# Mutating a nanobody against ABC-three component system middle component 1

The target is ABC-three component system middle component 1 from Bacillaceae.

Target sequence: MSNFNRVHNRLIQKNFTTLENEEVEREGFSLYVNETISVFLKQIHTELELENIKFYSNQIRLILLEQGKNIYNSYLIICADKEMDYEKFYMIERNNIVLRKYVVRDENDLNRIPFFR

Starting nanobody sequence: EVQLVESGGGLVQAGGSLRLSCAASGFTGIIYFMTWYRQAPGKEREWVAAIIIDGKTAYADSVKGRFTISRDNSKNTVYLQMNSLKPEDTAVYYCNVESEDDGYNYVDYWGQGTQVTVSS

A model of the two together, with the target as the first chain:
Amino acid sequence: MSNFNRVHNRLIQKNFTTLENEEVEREGFSLYVNETISVFLKQIHTELELENIKFYSNQIRLILLEQGKNIYNSYLIICADKEMDYEKFYMIERNNIVLRKYVVRDENDLNRIPFFR
Amino acid sequence: EVQLVESGGGLVQAGGSLRLSCAASGFTGIIYFMTWYRQAPGKEREWVAAIIIDGKTAYADSVKGRFTISRDNSKNTVYLQMNSLKPEDTAVYYCNVESEDDGYNYVDYWGQGTQVTVSS
């Protein structure tokens, strides 16, 4: 099972619904919402995609501002292959300047996400 | 020392135009996100417009089509061109800059504000 599908299934189990948004999809995200939380989900396949994390975060902030939504109730979940460099993922998750972020490489990584516990 | 200085406010009749400026100085990092907010008496501060480093912009519904945000990276300055002004646009306008300090800290800075008054 892909890590994208692991996160998708857990979001549905926790009563998130998908929300269609043309701008979000154009930027390569899938958007999930419940009453209070927005989750942007992105699958990556290369370490080069990690270098764009600030760009992704700022695009998400613009989308949230136009929707009148609070960035503090929003999350970016990045699905990655488990073979990718662990040190870079740790540094990404520590960077909370723009948006709270989690990297999922396997099932165990789901337990670190607050609204999945 | 980081400083944000807004200018360009004033008194204008409805239908008129103003251009606000916010000059940013003292930053050691890259400024990725610059924003205008406004606050009318007795109301909460509300978002007006934002611009990110690649030039993408976003606007609150109440100003879309009338206001234009832009930036001049050589001067570290953000502008807000306000056209077709309405009395409802009367407020103190604030510039906000969010900067990445060392990759791990979120720091935002606010200017002192500039008054915009639109008479009917």

All structures and outcomes here are computed predictions, untested by experiment.

## p.Tyr32Gln/p.Ala58Ile/p.Tyr106Lys

The binder's Tyr32 rests on target Lys54, Ala58 on target Leu62 and Glu66, and Tyr106 on target Ile97. What happens when they become glutamine, isoleucine and lysine?

Predicted affinity is lower, so the starting nanobody remains the parent sequence. The design has no reliable placement on the target, leaving the cause unclear.

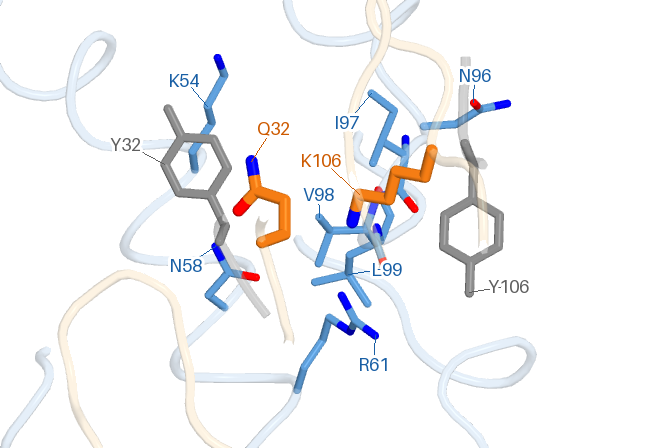
Mutations p.Tyr32Gln/p.Tyr106Lys are overlaid on the parent pose, with old side chains gray, new ones orange and target residues, including Lys54 and Ile97, blue. Only one of the repeated predictions is pictured each time, with dashes for its possible hydrogen bonds; the discussion ignores those that don't recur across predictions.

## p.Glu100Tyr/p.Asp101Leu/p.Tyr104Phe

In CDR3, Glu100 forms a salt bridge with target Lys54, Asp101 has no lasting contact, and Tyr104 grazes target Met91, Asn95 and Ile97. How does a more hydrophobic loop fare?

The prediction is about level, and the parent sequence stays. With the pose uncertain, it is unknown whether anything replaces the salt bridge.

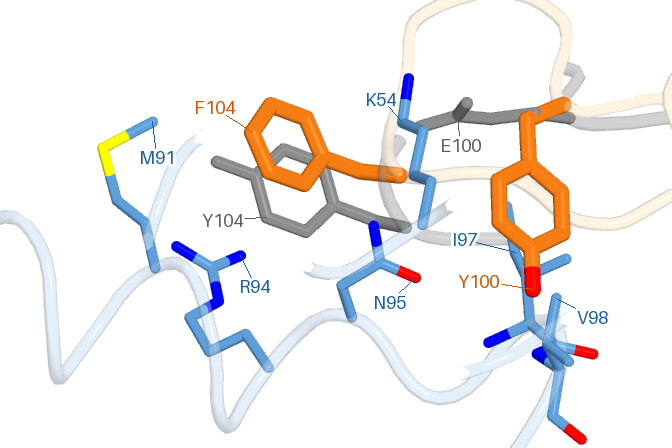
Mutations p.Glu100Tyr/p.Tyr104Phe are overlaid on the parent pose near target Lys54, Met91 and Ile97.

## p.Ser99Asn

Ser99 in CDR3 makes no consistent contact with the target. Does asparagine there matter?

It is predicted to boost binding and enters the parent sequence. Asn99 has no steady partner either, although framework Lys64 now packs against its salt-bridge partner, target Glu66. The benefit may be indirect, perhaps through loop shape.

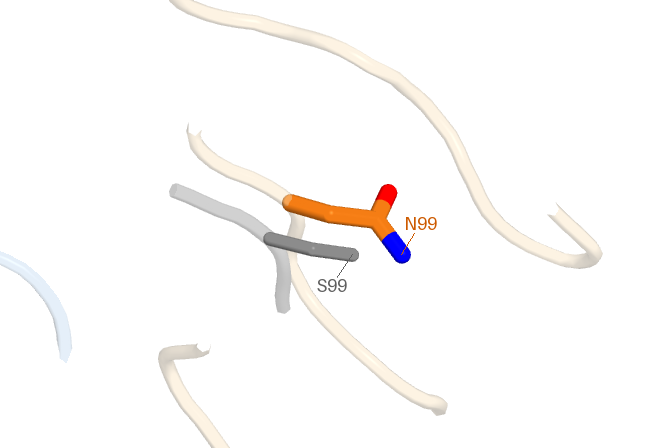
Mutation p.Ser99Asn is shown with no target residue near enough to draw.

## p.Ala58Tyr/p.Tyr104Gly/p.Tyr106Phe

Ala58 sits against target Leu62 and Glu66, Tyr104 brushes target Met91, and Tyr106 leans on target Ile97. What if the first gains a ring, the second loses its side chain and the third its hydroxyl?

The design comes out far behind in the prediction and is dropped. No dependable pose emerges, so crowding at binder position 58 and a floppier CDR3 are only possibilities.

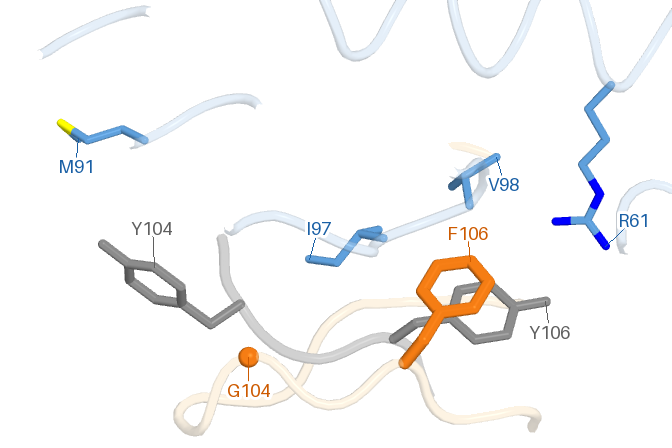
Mutations p.Tyr104Gly/p.Tyr106Phe are overlaid on the parent pose near target Met91, Ile97 and Val98.

## p.Tyr32Gly/p.Phe33Tyr/p.Glu98Asp

In CDR1, Tyr32 touches target Lys54, and Phe33 lies across the helical target residues Asn58, Arg61, Leu62 and Leu65. Glu98 in CDR3 pairs with target Arg61. What do glycine, tyrosine and aspartate do here?

Predicted affinity is much higher, and this becomes the parent sequence. Gly32 skims target Asn58, Tyr33 keeps the old ring's partners except Leu65, and Asp98 retains the salt bridge. Binder Ile52 and Lys56 gain packing on target Gln59 and Glu27 respectively, while binder Glu100 loses its bridge to target Lys54. Smaller residues at 32 and 98 may let the nanobody settle differently, but no single mutation can be credited.

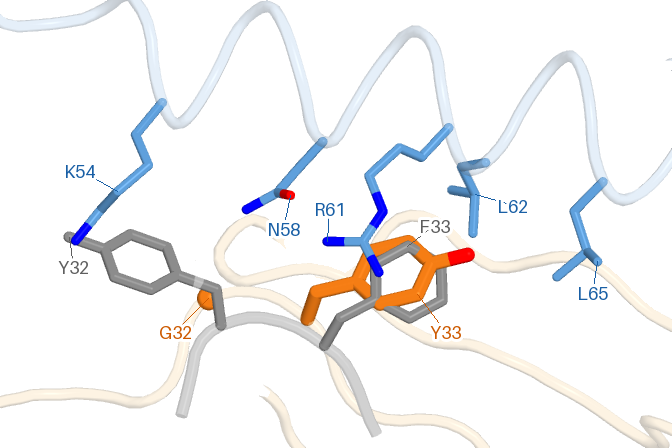
Mutations p.Tyr32Gly/p.Phe33Tyr appear beside target Lys54, Asn58, Arg61, Leu62 and Leu65.

## p.Asp54Tyr/p.Asp98Lys/p.Asn105Ile

Binder Asp54 touches target Phe55 near the like-charged target Glu27, Asp98 pairs with target Arg61, and Asn105 just reaches target Ile97. What follows from replacing all three?

The mutations are predicted to diminish binding sharply and are discarded. The pose is unresolved, but Lys98 would plausibly turn attraction to target Arg61 into repulsion.

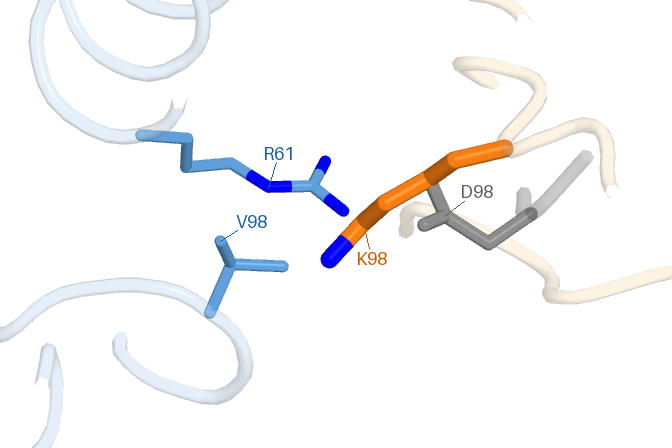
Mutation p.Asp98Lys is overlaid on the parent pose near target Arg61 and Val98.

## p.Tyr33Ser/p.Lys56Asn/p.Gly103Tyr

Tyr33 covers target Asn58, Arg61 and Leu62, Lys56 bridges to target Glu27, and Gly103 grazes target Ile97. How do two small polar residues and a new CDR3 ring compare?

They fall far behind in the prediction, and the parent sequence stands. No trustworthy pose is found, though losing both the Tyr33 ring and the Lys56 charge could be costly.

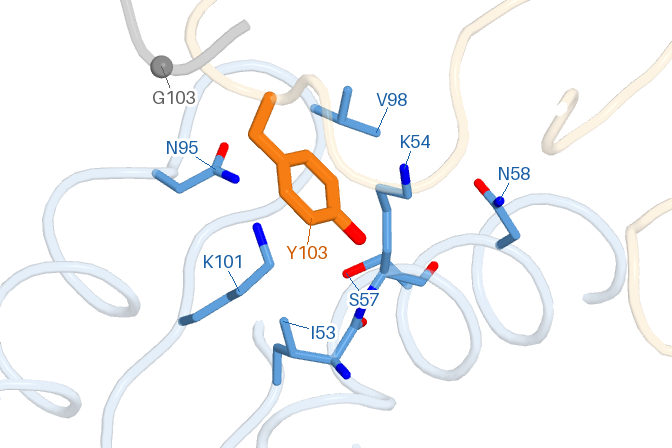
Mutation p.Gly103Tyr is overlaid on the parent pose near target Lys54, Asn95 and Val98.

## p.Tyr33Phe/p.Ala58Leu/p.Tyr106Asp

Tyr33 meets target Asn58, Arg61 and Leu62, Ala58 meets target Leu62 and Glu66, and Tyr106 meets target Ile97 and Val98. What comes of phenylalanine, leucine and aspartate in their places?

Predicted affinity is much lower, and the design is set aside. Its placement is uncertain. Aspartate seems poorly matched to a hydrophobic patch, but the other mutations may contribute.

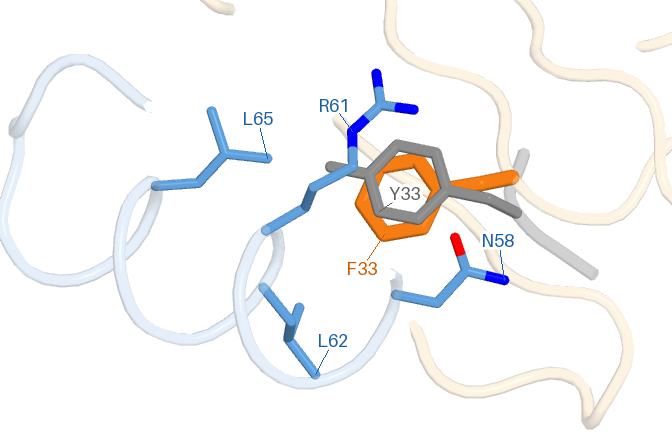
Mutation p.Tyr33Phe appears with target Asn58, Arg61, Leu62 and Leu65.

## p.Gly29Phe/p.Gly103Asn

Gly29 in CDR1 has no regular target partner, and Gly103 only brushes target Ile97. What happens when both acquire side chains?

The design comes out ahead in the prediction and becomes the parent sequence. Phe29 finds no steady contact, while Asn103 makes a backbone hydrogen bond with target Arg94. Binder Gly32 and Asp98 gain backbone hydrogen bonds to target Asn58 and Arg61 respectively, and Glu100 gains a salt bridge to target Lys101. Replacing flexible glycines may steady the loops, though the two effects are not separated.

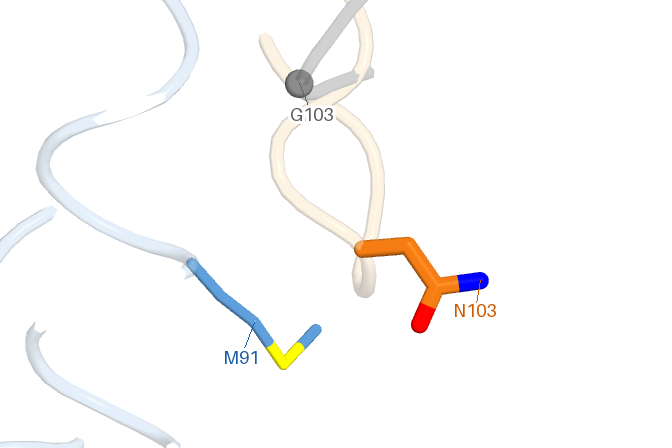
Mutation p.Gly103Asn appears near target Met91, with the old binder overlaid on the new pose.

## p.Lys56Val/p.Ala58His

In CDR2, Lys56 pairs with target Glu27, and Ala58 nestles against target Leu62 and Glu66. How do valine and histidine fare?

Predicted affinity drops steeply, so neither is kept. The complex cannot be modelled with confidence, but valine cannot form the salt bridge, and histidine may be too bulky.

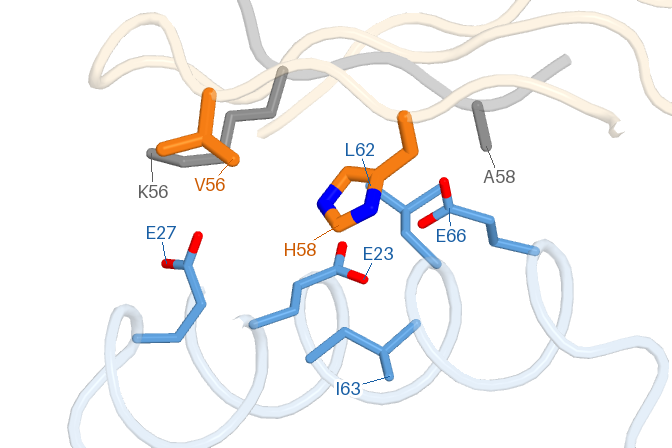
Mutations p.Lys56Val/p.Ala58His appear beside target Glu27, Leu62 and Glu66.

## p.Ala58Lys/p.Tyr104Gln

Ala58 touches target Leu62 and Glu66. Tyr104 now lies against target Lys54, Met91 and Ile92, with a backbone hydrogen bond to target Asn95. What do lysine and glutamine bring?

The pair is predicted to diminish binding greatly and is not retained. Lys58 keeps the packing and adds salt bridges to target Glu23 and Glu66, but Gln104 only grazes target Met91, Asn95 and Ile97. Binder Glu100 trades its bridge to target Lys101 for a hydrogen bond to target Asn95. The CDR3 losses probably outweigh the new charge pairs.

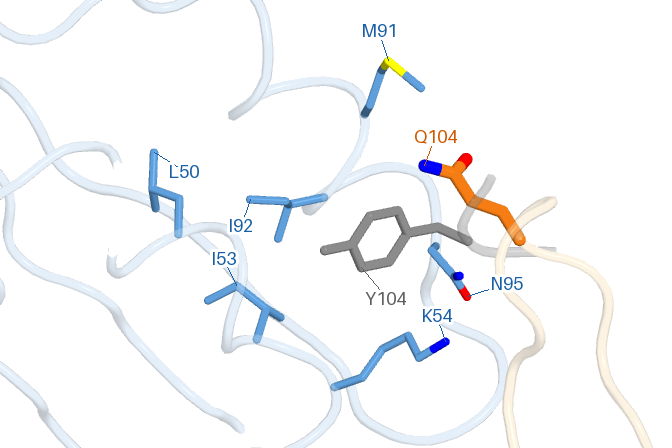
Mutation p.Tyr104Gln appears among target Lys54, Met91, Ile92 and Asn95.

## p.Tyr59His

Tyr59 in CDR2 makes only glancing contact with target Glu66. Does histidine change anything?

Predicted affinity is essentially unchanged, and the parent sequence keeps tyrosine. His59 touches the same residue just as lightly, suggesting a peripheral position.

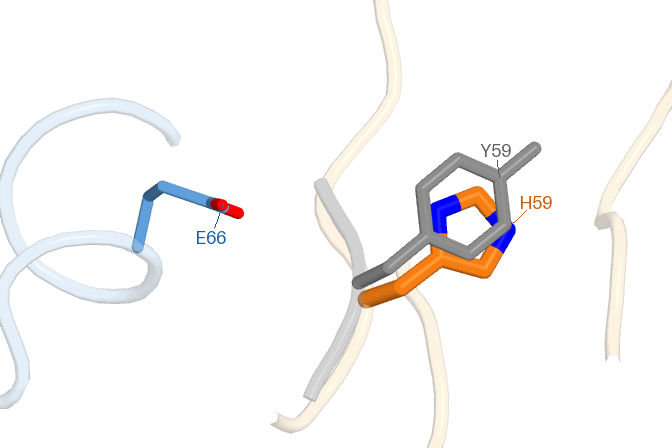
Mutation p.Tyr59His appears next to target Glu66.

## p.Glu100Val

Glu100 rests on target Val98 and pairs with target Lys101. What if it becomes a hydrophobic valine?

This design lands far behind in the prediction, so glutamate stays. Val100 packs against target Lys54, Asn95 and Val98, but that apparently cannot replace the salt bridge. The earlier design containing Tyr100 held level, perhaps because its parent sequence had no bridge to target Lys101 to lose.

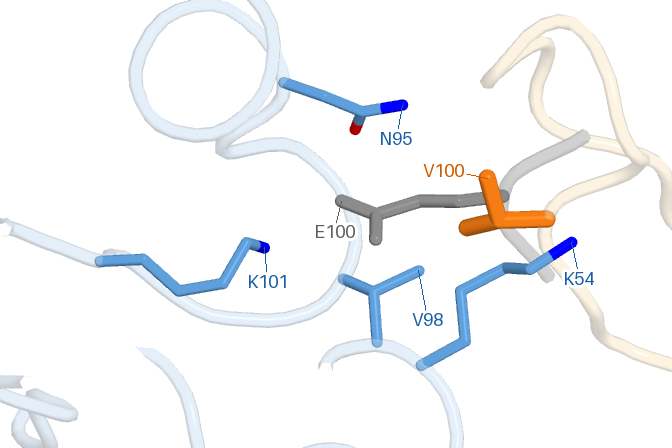
Mutation p.Glu100Val appears with target Lys54, Asn95, Val98 and Lys101.

## p.Gly32Arg/p.Asn99Gln

Gly32 has a backbone hydrogen bond to target Asn58, while Asn99 lightly touches target Arg61 and Val98. How are longer side chains received?

Predicted affinity is far lower, and both are dropped. Gln99 keeps the same faint contacts, but Arg32 presses against the similarly charged target Lys54. Binder Asp101 loses its backbone hydrogen bond to that lysine, and framework Trp47 loses its packing on target Glu66. Repulsion is a likely contributor, though it is not tested alone.

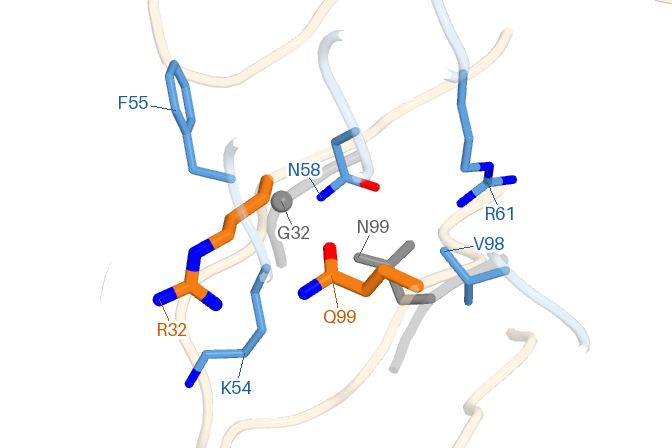
Mutations p.Gly32Arg/p.Asn99Gln appear near target Lys54, Asn58, Arg61 and Val98.

## p.Asp101Phe/p.Tyr104Ser

Asp101 makes a backbone hydrogen bond with target Lys54, and Tyr104 engages target Lys54, Met91, Ile92 and Asn95. What happens with a ring at 101 instead of 104?

The swap is predicted to diminish binding severely and is not adopted. Phe101 contacts target Lys54, Ser57, Asn95 and Val98, including a backbone hydrogen bond to Asn95, while Ser104 disengages. Salt bridges from binder Glu100 and Asp102 vanish, as does the backbone hydrogen bond of Asp98. The new ring seems unable to offset this wider disturbance of CDR3.

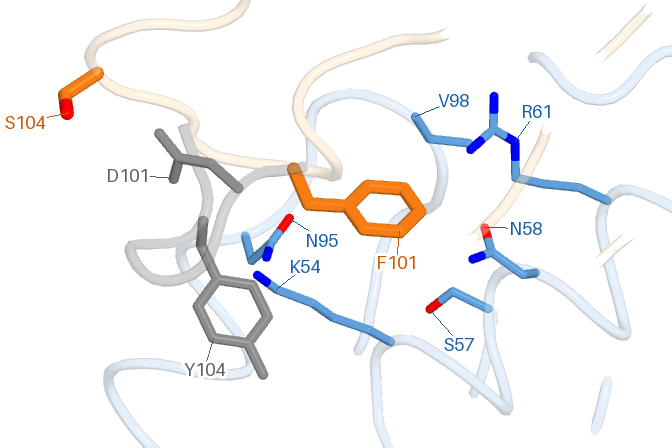
Mutations p.Asp101Phe/p.Tyr104Ser appear near target Lys54, Asn95 and Val98, with the old binder overlaid on the new pose.

## p.Tyr33Val/p.Tyr59Arg

Tyr33 spans target Asn58, Arg61 and Leu62, whereas Tyr59 hardly reaches target Glu66. What results from valine and arginine?

The design trails far behind in the prediction and is discarded. Val33 no longer reaches target Leu62, and Arg59 has no lasting contact. Binder Ile31 gains a backbone hydrogen bond to target Asn58, but Gly32 and Asp98 lose theirs. As with serine earlier, position 33 may be missing its broad ring.

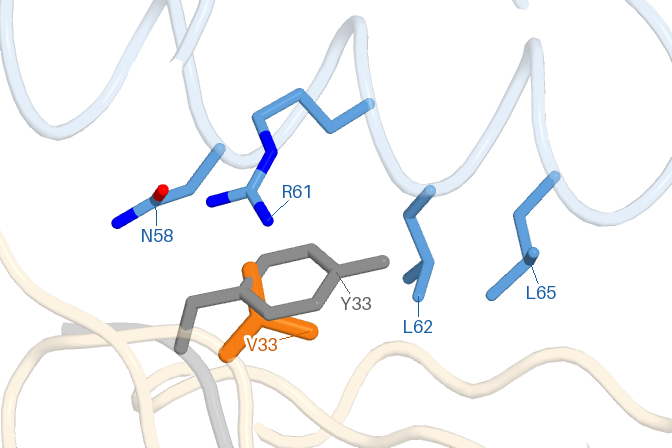
Mutation p.Tyr33Val appears beside target Asn58, Arg61, Leu62 and Leu65.

## p.Glu100Asp/p.Tyr104Ile/p.Tyr106Ser

Glu100 bridges to target Lys101, Tyr104 sits on target Lys54, Met91 and Ile92, and Tyr106 covers target Ile97 and Val98. What if all three shrink?

Predicted affinity falls a long way, leaving the parent sequence in place. Asp100 touches target Val98 without the bridge, Ile104 has no stable contact, and Ser106 merely skims target Ile97. Binder Asp98 and Asp101 also lose backbone hydrogen bonds. The shorter side chains probably lack the necessary reach.

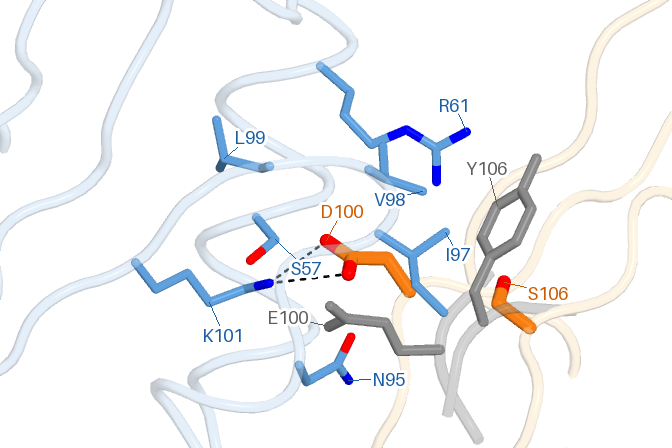
Mutations p.Glu100Asp/p.Tyr106Ser appear with target Ile97, Val98 and Lys101.

## p.Asp102Glu

Asp102 in CDR3 forms a salt bridge with target Lys54. Does a longer acid make a difference?

The prediction hardly moves, and aspartate is retained. Glu102 only brushes target Lys54 and Met91, which suggests that this particular bridge contributes little.

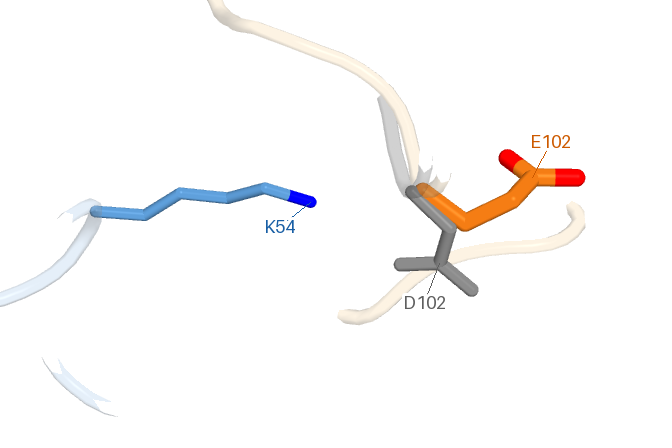
Mutation p.Asp102Glu appears next to target Lys54.

## p.Asn103Met

Asn103 has a backbone hydrogen bond to target Arg94. How does methionine do in its place?

Predicted affinity is much lower, so asparagine stays. Met103 holds no steady contact with the target. Asparagine readily adopts turn conformations and may shape the loop so that the backbone bond can form.

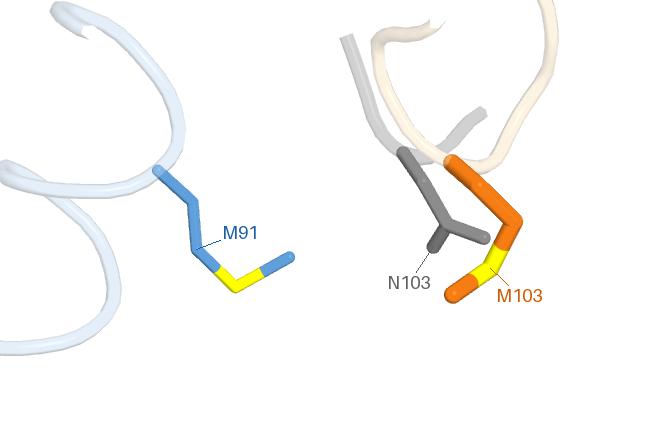
Mutation p.Asn103Met appears near target Met91.

## p.Gly29Phe/p.Tyr32Gly/p.Phe33Tyr/p.Glu98Asp/p.Ser99Asn/p.Gly103Asn

The best design overall carries these mutations. Its predicted affinity is far higher than the starting nanobody's, and its interface is modelled with confidence.

Final sequence: EVQLVESGGGLVQAGGSLRLSCAASGFTFIIGYMTWYRQAPGKEREWVAAIIIDGKTAYADSVKGRFTISRDNSKNTVYLQMNSLKPEDTAVYYCNVDNEDDNYNYVDYWGQGTQVTVSS

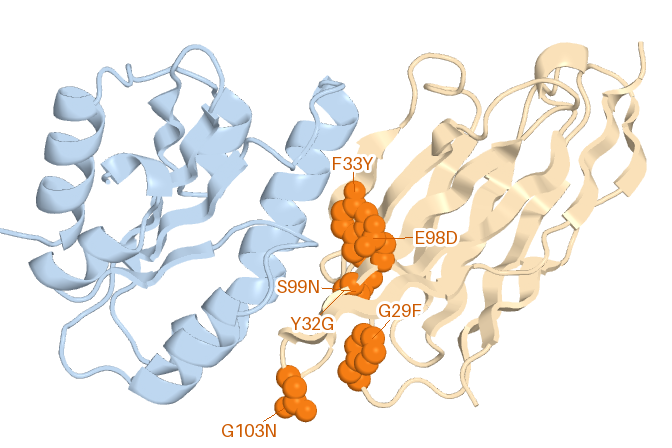
The final complex shows the target in pale blue and the binder in pale orange, with side chains that differ from the start as orange spheres.

## What does this target want from a binder?

Along the target's helical surface from Lys54 to Glu66, the predictions favor a binder with glycine at 32, an aromatic ring at 33 and an acid at 98 facing target Arg61. Binder Trp47, Ile52 and Ile53 add packing, while Lys56 and Lys64 pair with target Glu27 and Glu66. Alanine is favored at 58: every design with a larger residue there falls behind, though each carries other mutations.

Against target Met91 to Lys101, the predictions favor glutamate at binder position 100 and asparagine at 103, both supported by single mutations. They also favor tyrosines at 104 and 106 over the hydrophobic patches, on evidence from combined mutations.

They disfavor positive charge facing target Lys54 or Arg61, smaller replacements for the binder's rings at 33, 104 and 106, and new contacts gained at the expense of the CDR3 network.